Scientist: The target is a phage protein from Enterobacterales: MSITPEFVEYDENGYWAHSKLPYSENGNEIMQWVTENQLEQLCIYMSEDVGESSPLFQSYFIHGNPNVSSWMPTEPAGKEWFIGAIYDSEDGPVCLWLRSSKYQLKERFLKAHREAEKTAYEYFCACDIGEERIHAHEIYQRIRTATRIGG

The starting design is a 72-residue minibinder: MDVKDIKEVRRLFKRQLRENPEALATEEARERALAALLEELGLARYYDFFARAFNPAMVENYYRHRFFDGGR

This is the structural model for those sequences.
Amino acid sequence: MSITPEFVEYDENGYWAHSKLPYSENGNEIMQWVTENQLEQLCIYMSEDVGESSPLFQSYFIHGNPNVSSWMPTEPAGKEWFIGAIYDSEDGPVCLWLRSSKYQLKERFLKAHREAEKTAYEYFCACDIGEERIHAHEIYQRIRTATRIGG
Amino acid sequence: MDVKDIKEVRRLFKRQLRENPEALATEEARERALAALLEELGLARYYDFFARAFNPAMVENYYRHRFFDGGR
Repeated sequence: MSITPEFVEYDENGYWAHSKLPYSENGNEIMQWVTENQLEQLCIYMSEDVGESSPLFQSYFIHGNPNVSSWMPTEPAGKEWFIGAIYDSEDGPVCLWLRSSKYQLKERFLKAHREAEKTAYEYFCACDIGEERIHAHEIYQRIRTATRIGG
Repeated sequence: MDVKDIKEVRRLFKRQLRENPEALATEEARERALAALLEELGLARYYDFFARAFNPAMVENYYRHRFFDGGR
């Protein structure tokens, strides 16, 4: 993982971009860069993040003041997000949040394991008393204890 | 005029700024382009409002800090 958080040195209006982030007029270069660097991205739009009645929305969208330095973009759900940029788009100011794509994969893995455990227990509960039920319980227990070690 | 109109005009005019930076380099050229856009949208009576929204500081900020619009 070669792309890491940088000290954010906002300009006078609150805008900034990561030093490794490409700037290009060629479309989709940001999406390629994100994929090539094993990152996950999520954009937060100021117009949706702060609400239409907020002073910041009014200042930028109504009164034509480009200064967004008071904006504290909402961090996405999950862990290990860092800001990759605060920039100006056709839809107004945007915060690009970045993190390693491994966290999404880990979250998917843990979710799949929880579903398998739940299903195994339900199957065990449905088995008649006998050898099949004993075997189903053993399988359930093996699934139940497996994730403690995978971290 | 509602927030939907404001957002649409902003999006369309910023696209012109991105696609035509040399043709829109002067304030006079931008004023003419904005007036034409508003005429097309039936919003010409709101010119002074939108001219304020696309003042030179906002335009400079956009050129300095623009990135991609869904795939640039």

What does the site look like?

Colleague: It is rich in acidic and aromatic residues. The binder's helix 1 faces the target's F61, D88 and E90, helix 4 lies along the target's D11, Y15 and P66, and the tail reaches toward its Y23 and I30. Nothing here is measured; all structures and effects are predicted.

Scientist: Do the binder replacements I6F, Y62H and F67W reduce its affinity for the target?

Colleague: Yes, they are predicted to reduce it. In helix 1, F6 leans on the target's F61. In helix 4, H62 trades contact with the target's D88 and S89 for a hydrogen bond to D88, while the tail's W67 spreads onto target A17, I30 and Y87. Binder N61 and D69 lose hydrogen bonds, but no single cause stands out.

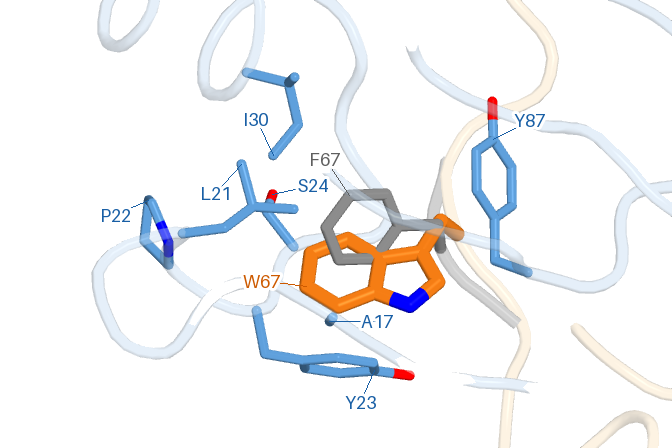
F67W near target L21, Y23, I30 and Y87, with the old side chain gray, the new one orange and target residues blue. Here and below, any dashes link polar atoms that lie close in one sampled model; the text counts only contacts that most of the models share.

Scientist: Does the R11N, H65K, G71R variant hold on as well as the incumbent, our best design so far?

Colleague: No, it is predicted to hold far less well, with no reliable placement. R11 rested against the target's E90, and G71 hardly touched anything. H65, in helix 4, lay against target Y15 and hydrogen-bonded to D11 and the D88 backbone. Flexible lysine may suit that spot poorly, though the effects are inseparable.

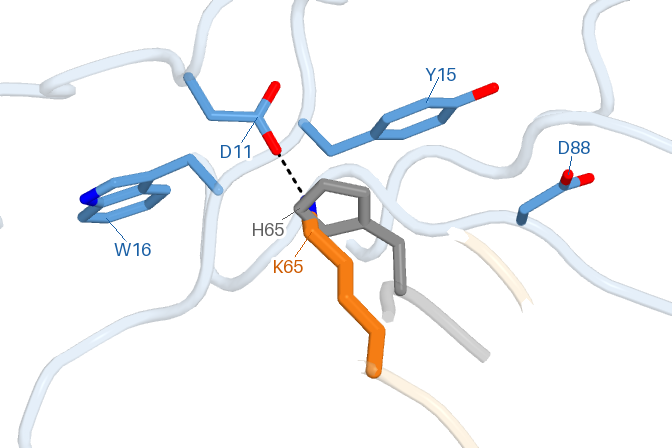
H65K beside target D11, Y15 and D88.

Scientist: What is your best estimate for K7R, R15Y and R66E: do they strengthen, weaken or preserve binding?

Colleague: They weaken it greatly, by this estimate. Position 7 stays marginal, Y15 gives up helix 1's salt bridge from that position to target E90, and E66 loses the tail's bridge to target E25. Making the binder less positive beside these acids plausibly hurts.

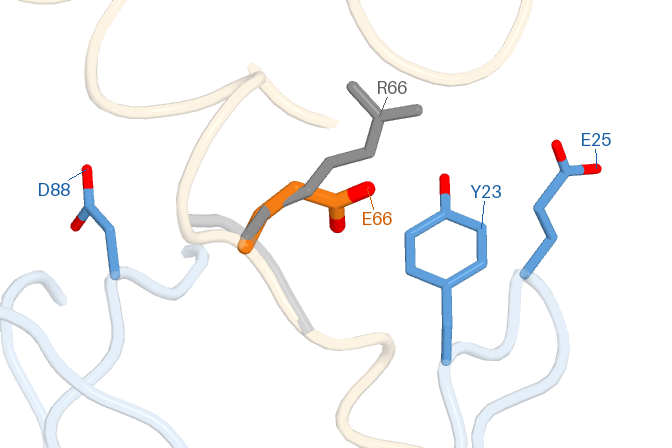
R66E with target Y23, E25 and D88.

Scientist: Do R11D, H65Y and F67M reduce affinity?

Colleague: Yes, sharply in the prediction, and the binding geometry becomes uncertain. Aspartate puts negative charge where R11 met the target's E90, tyrosine may crowd H65's spot by target D11, and methionine removes the ring against target L21 and Y23. Any could contribute.

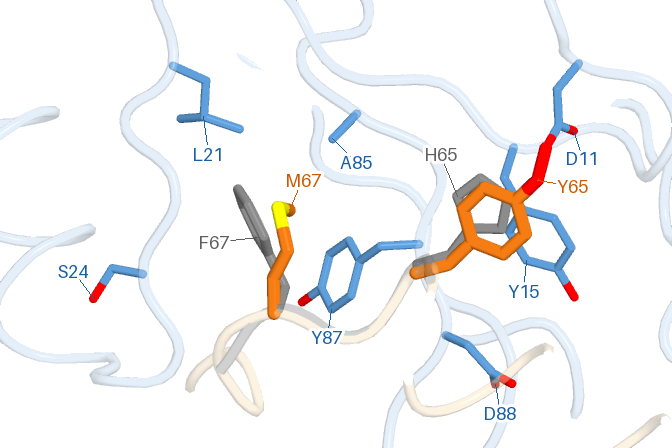
F67M and H65Y among target D11, Y15, L21, Y87 and D88.

Scientist: Does the E31R variant hold on as well as before?

Colleague: Yes, and even better in the model, so it becomes the incumbent. Neither residue at this helix 2 position makes lasting contact, so the interface doesn't explain the gain. Added positive charge may favor an acidic target from a distance.

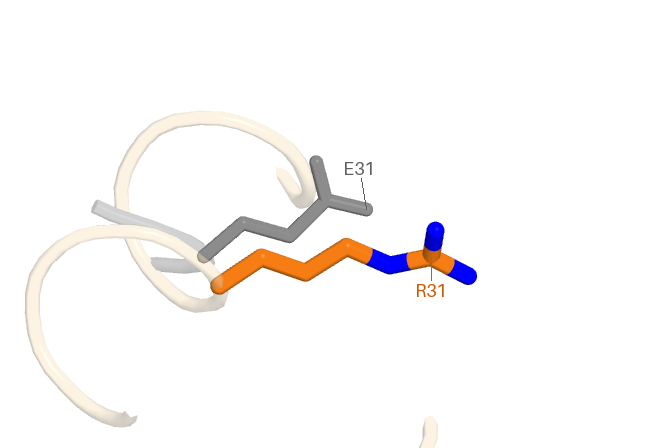
E31R, with no target residue near enough to draw.

Scientist: How would you estimate binding with R10K, N61L and F67N?

Colleague: Much weaker, by this estimate, with no trustworthy arrangement. R10 lay against the target's F61, and F67 against its L21, Y23, I30 and Y87. N61, in helix 4, hydrogen-bonded to target N13 and Y15, which leucine's side chain cannot do. That is one possible cause.

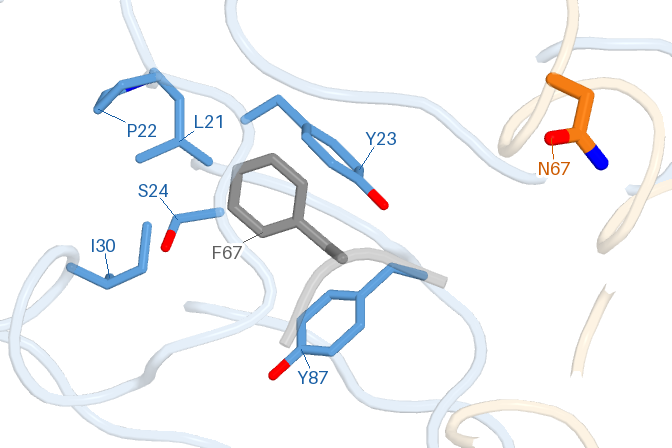
F67N near target L21, Y23, I30 and Y87, with the variant laid onto the earlier design's pose.

Scientist: Do R10N, Y62F and G70P reduce affinity?

Colleague: No, they raise the predicted affinity, and all are carried forward. N10 keeps contact with target F61 and adds a hydrogen bond to the E90 backbone. F62 meets target D88 and S89 as tyrosine did. Where glycine only grazed the surface, P70 settles against target I30, M31, Q41 and C43, perhaps stiffening the tail too. The credit belongs to the set.

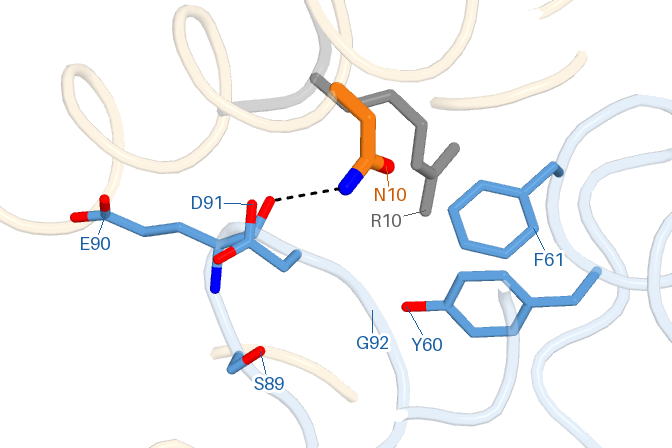
R10N beside target F61 and E90.

Scientist: Does the K7I, A57W, M58N variant hold on as well?

Colleague: No, it is expected to hold less well. I7 adds contact with the target's F61, and W57, in helix 4, covers the target's N65 and P66. But where M58 spanned target Y60, G64, N65 and P66, the shorter, polar N58 reaches only G64. Binder K14 and N61 also lose hydrogen bonds, so the losses may outweigh the new contacts.

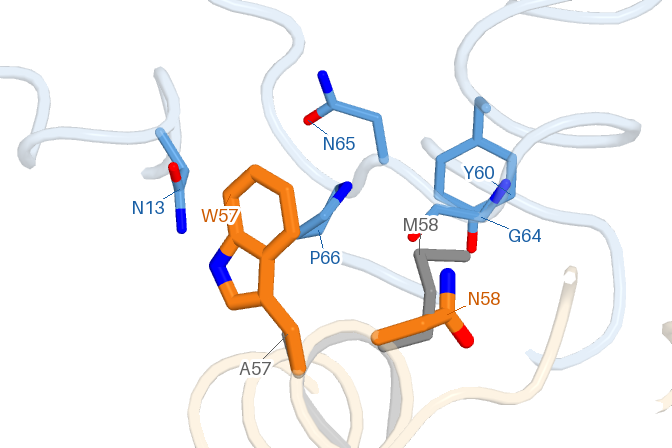
M58N and A57W near target Y60, G64, N65 and P66.

Scientist: Do you estimate that H65N, F67V and D69W strengthen, weaken or preserve binding?

Colleague: They roughly preserve it, by this estimate, and the incumbent stays. Asparagine reproduces histidine's contacts with target D11, Y15 and D88, suggesting that a compact polar group suffices. V67 keeps target Y23 but loses A17, L21 and Y87, and W69 only skims the surface, as D69 does in this incumbent.

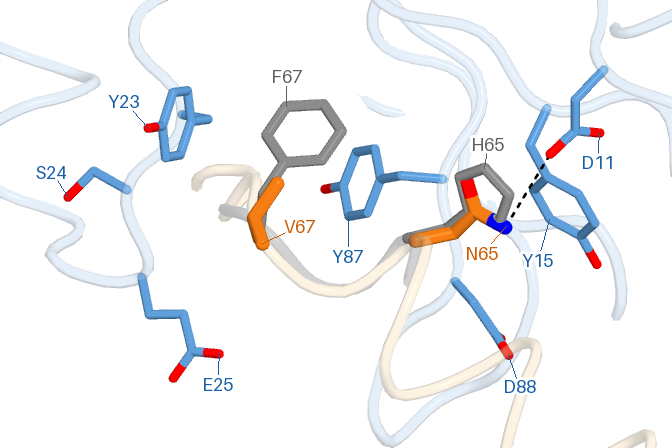
F67V and H65N with target D11, Y15, Y23, S24 and D88.

Scientist: Do R45E, Y63E and F67R reduce affinity?

Colleague: No, the prediction has them raising it, making this the incumbent. E45, in a loop, and E63, in helix 4, have no stable target partners; the old residues had little or none. R67 keeps phenylalanine's contact with target Y23 and Y87 and hydrogen-bonds to the P22 and D88 backbones. Binder R18 also gains a salt bridge to target E25. Arginine's long stem and polar tip may suit this spot, though its effect isn't isolated.

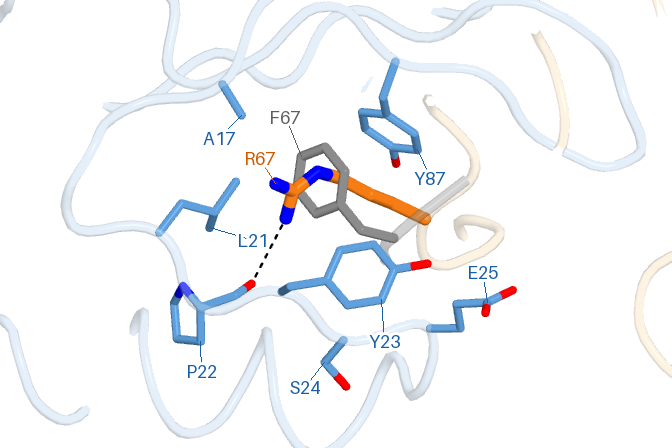
F67R among target P22, Y23, E25 and Y87.

Scientist: Does the K7L, N61P, D69F variant hold on as well?

Colleague: No, its modelled hold is far weaker. L7 reaches target F61 but forfeits lysine's salt bridge to E52. P61 loses the hydrogen bonds to target N13 and Y15 and may distort helix 4. F69 leaves target E90 for I30 and L96, while binder R66 and R67 lose hydrogen bonds.

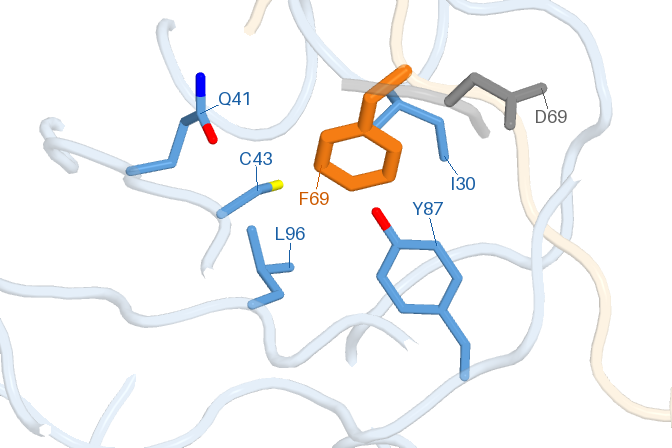
D69F near target I30, Y87 and L96, with the old binder laid onto the new pose.

Scientist: What is your estimate for binding with R11K, M58Y and R66L?

Colleague: About preserved, so the incumbent stands. K11 stays against target E90 and adds a salt bridge to D91. Y58 still covers target Y60 and G64, though not P66. L66 loses the bridge to target E25, so that link seems dispensable, or is offset here.

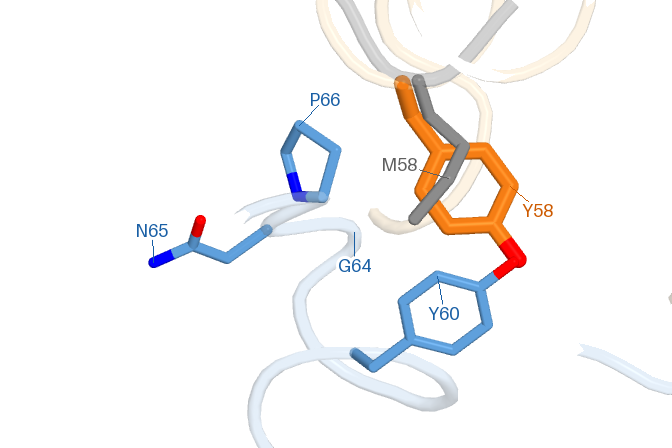
M58Y beside target Y60, G64 and P66.

Scientist: Do R18Y, F49K and D69N reduce affinity?

Colleague: Yes, the computed affinity falls. In helix 1, Y18 hydrogen-bonds to target E25 but cannot replace arginine's salt bridges to E25 and E90. In helix 3, K49 largely loses phenylalanine's hydrophobic contact with target I62. N69 removes a charge near the target's acids and bonds to its Y45 and D91, apparently without compensating.

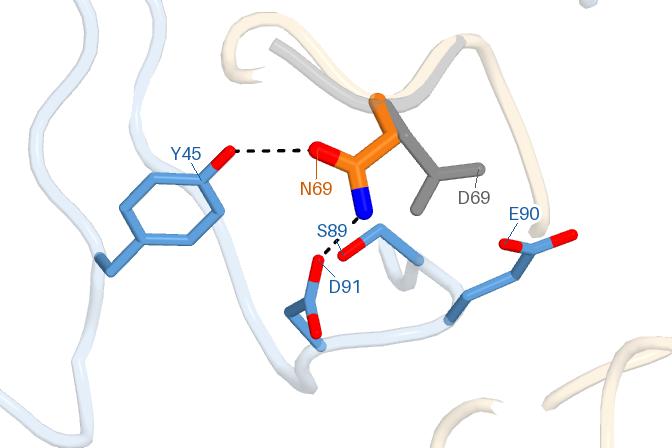
D69N with target Y45, E90 and D91.

Scientist: Does the A57V, R66K, D69E variant hold on as well?

Colleague: Yes, about as well in the model, leaving the incumbent in place. V57 meets target P66 more fully than alanine, K66 keeps the bridge to target E25, and E69 retains both the hydrogen bond to the E90 backbone and the like-charged neighbors. Similar chemistry gives similar contacts.

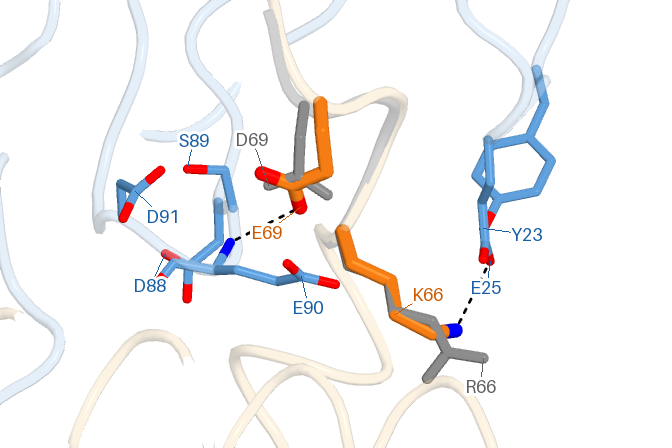
D69E and R66K near target Y23, E25, E90 and D91.

Scientist: Would you estimate that N55D, N61F and D69F strengthen, weaken or preserve binding?

Colleague: They weaken it, by this estimate. D55, in the loop before helix 4, loses asparagine's hydrogen bond to the target's G64 backbone, as might be expected without an amide donor. F61 lies against target Y15 and P66 but loses the bonds to N13 and Y15. F69 trades target E90 for I30, Y87 and L96. Hydrophobic contact seems not to repay the polar losses.

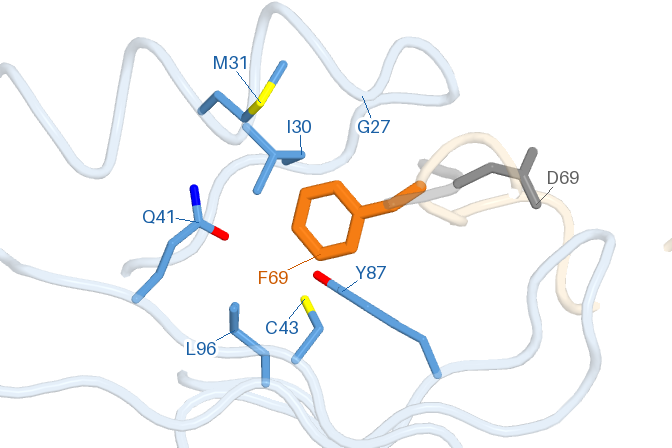
D69F among target I30, Y87 and L96.

Scientist: Do R15V, R18K and N61Q reduce affinity?

Colleague: Yes, they reduce it in the prediction. V15 touches target E90 without a salt bridge, and K18 keeps the bridge to E90 but not to E25. The longer Q61 bonds to target Y15 and D88 instead of N13 and Y15. Weaker charge pairing may matter as much as that shift.

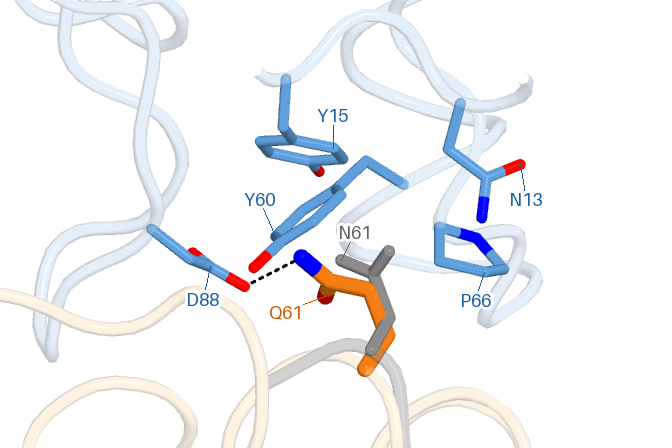
N61Q with target N13, Y15, P66 and D88.

Scientist: Which design comes out best overall?

Colleague: The one carrying R10N, E31R, R45E, Y62F, Y63E, F67R and G70P. It is predicted to bind far better than the start, with a confidently modelled interface: MDVKDIKEVNRLFKRQLRENPEALATEEARRRALAALLEELGLAEYYDFFARAFNPAMVENFERHRRFDPGR

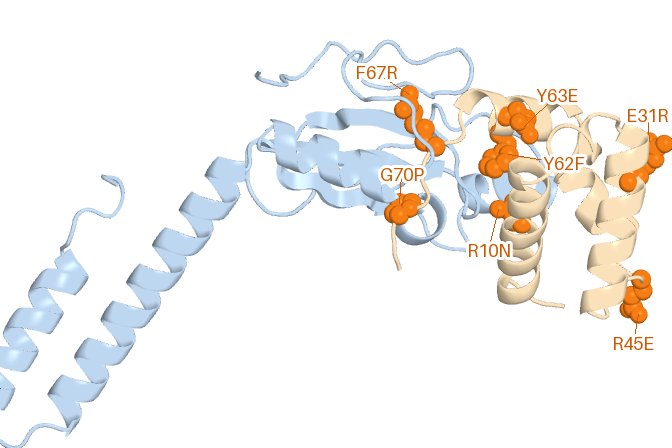
The final complex, with the target pale blue, the binder pale orange and side chains differing from the start as orange spheres.

Scientist: So what does this target want from a binder?

Colleague: The predictions favor positive residues at binder positions 7, 11, 14, 15 and 18, facing the target's E25, E52, D88 and E90. They favor asparagine at binder positions 10, 55 and 61, and histidine or asparagine at 65, for hydrogen bonds. For hydrophobic contact, they favor F49 against target I62, methionine or tyrosine at 58 against target Y60, and F68 and P70 around target I30, C43 and V94. The best design also has R67 alongside target Y23 and Y87.

Avoid acids at binder positions 11 and 66, lysine or tyrosine at 65, and swapping polar links for hydrophobic bulk. Every variant replacing R15, R18 or N61 fares worse, so those are best kept. Most replacements come in groups, however, so these preferences for individual positions remain inferences.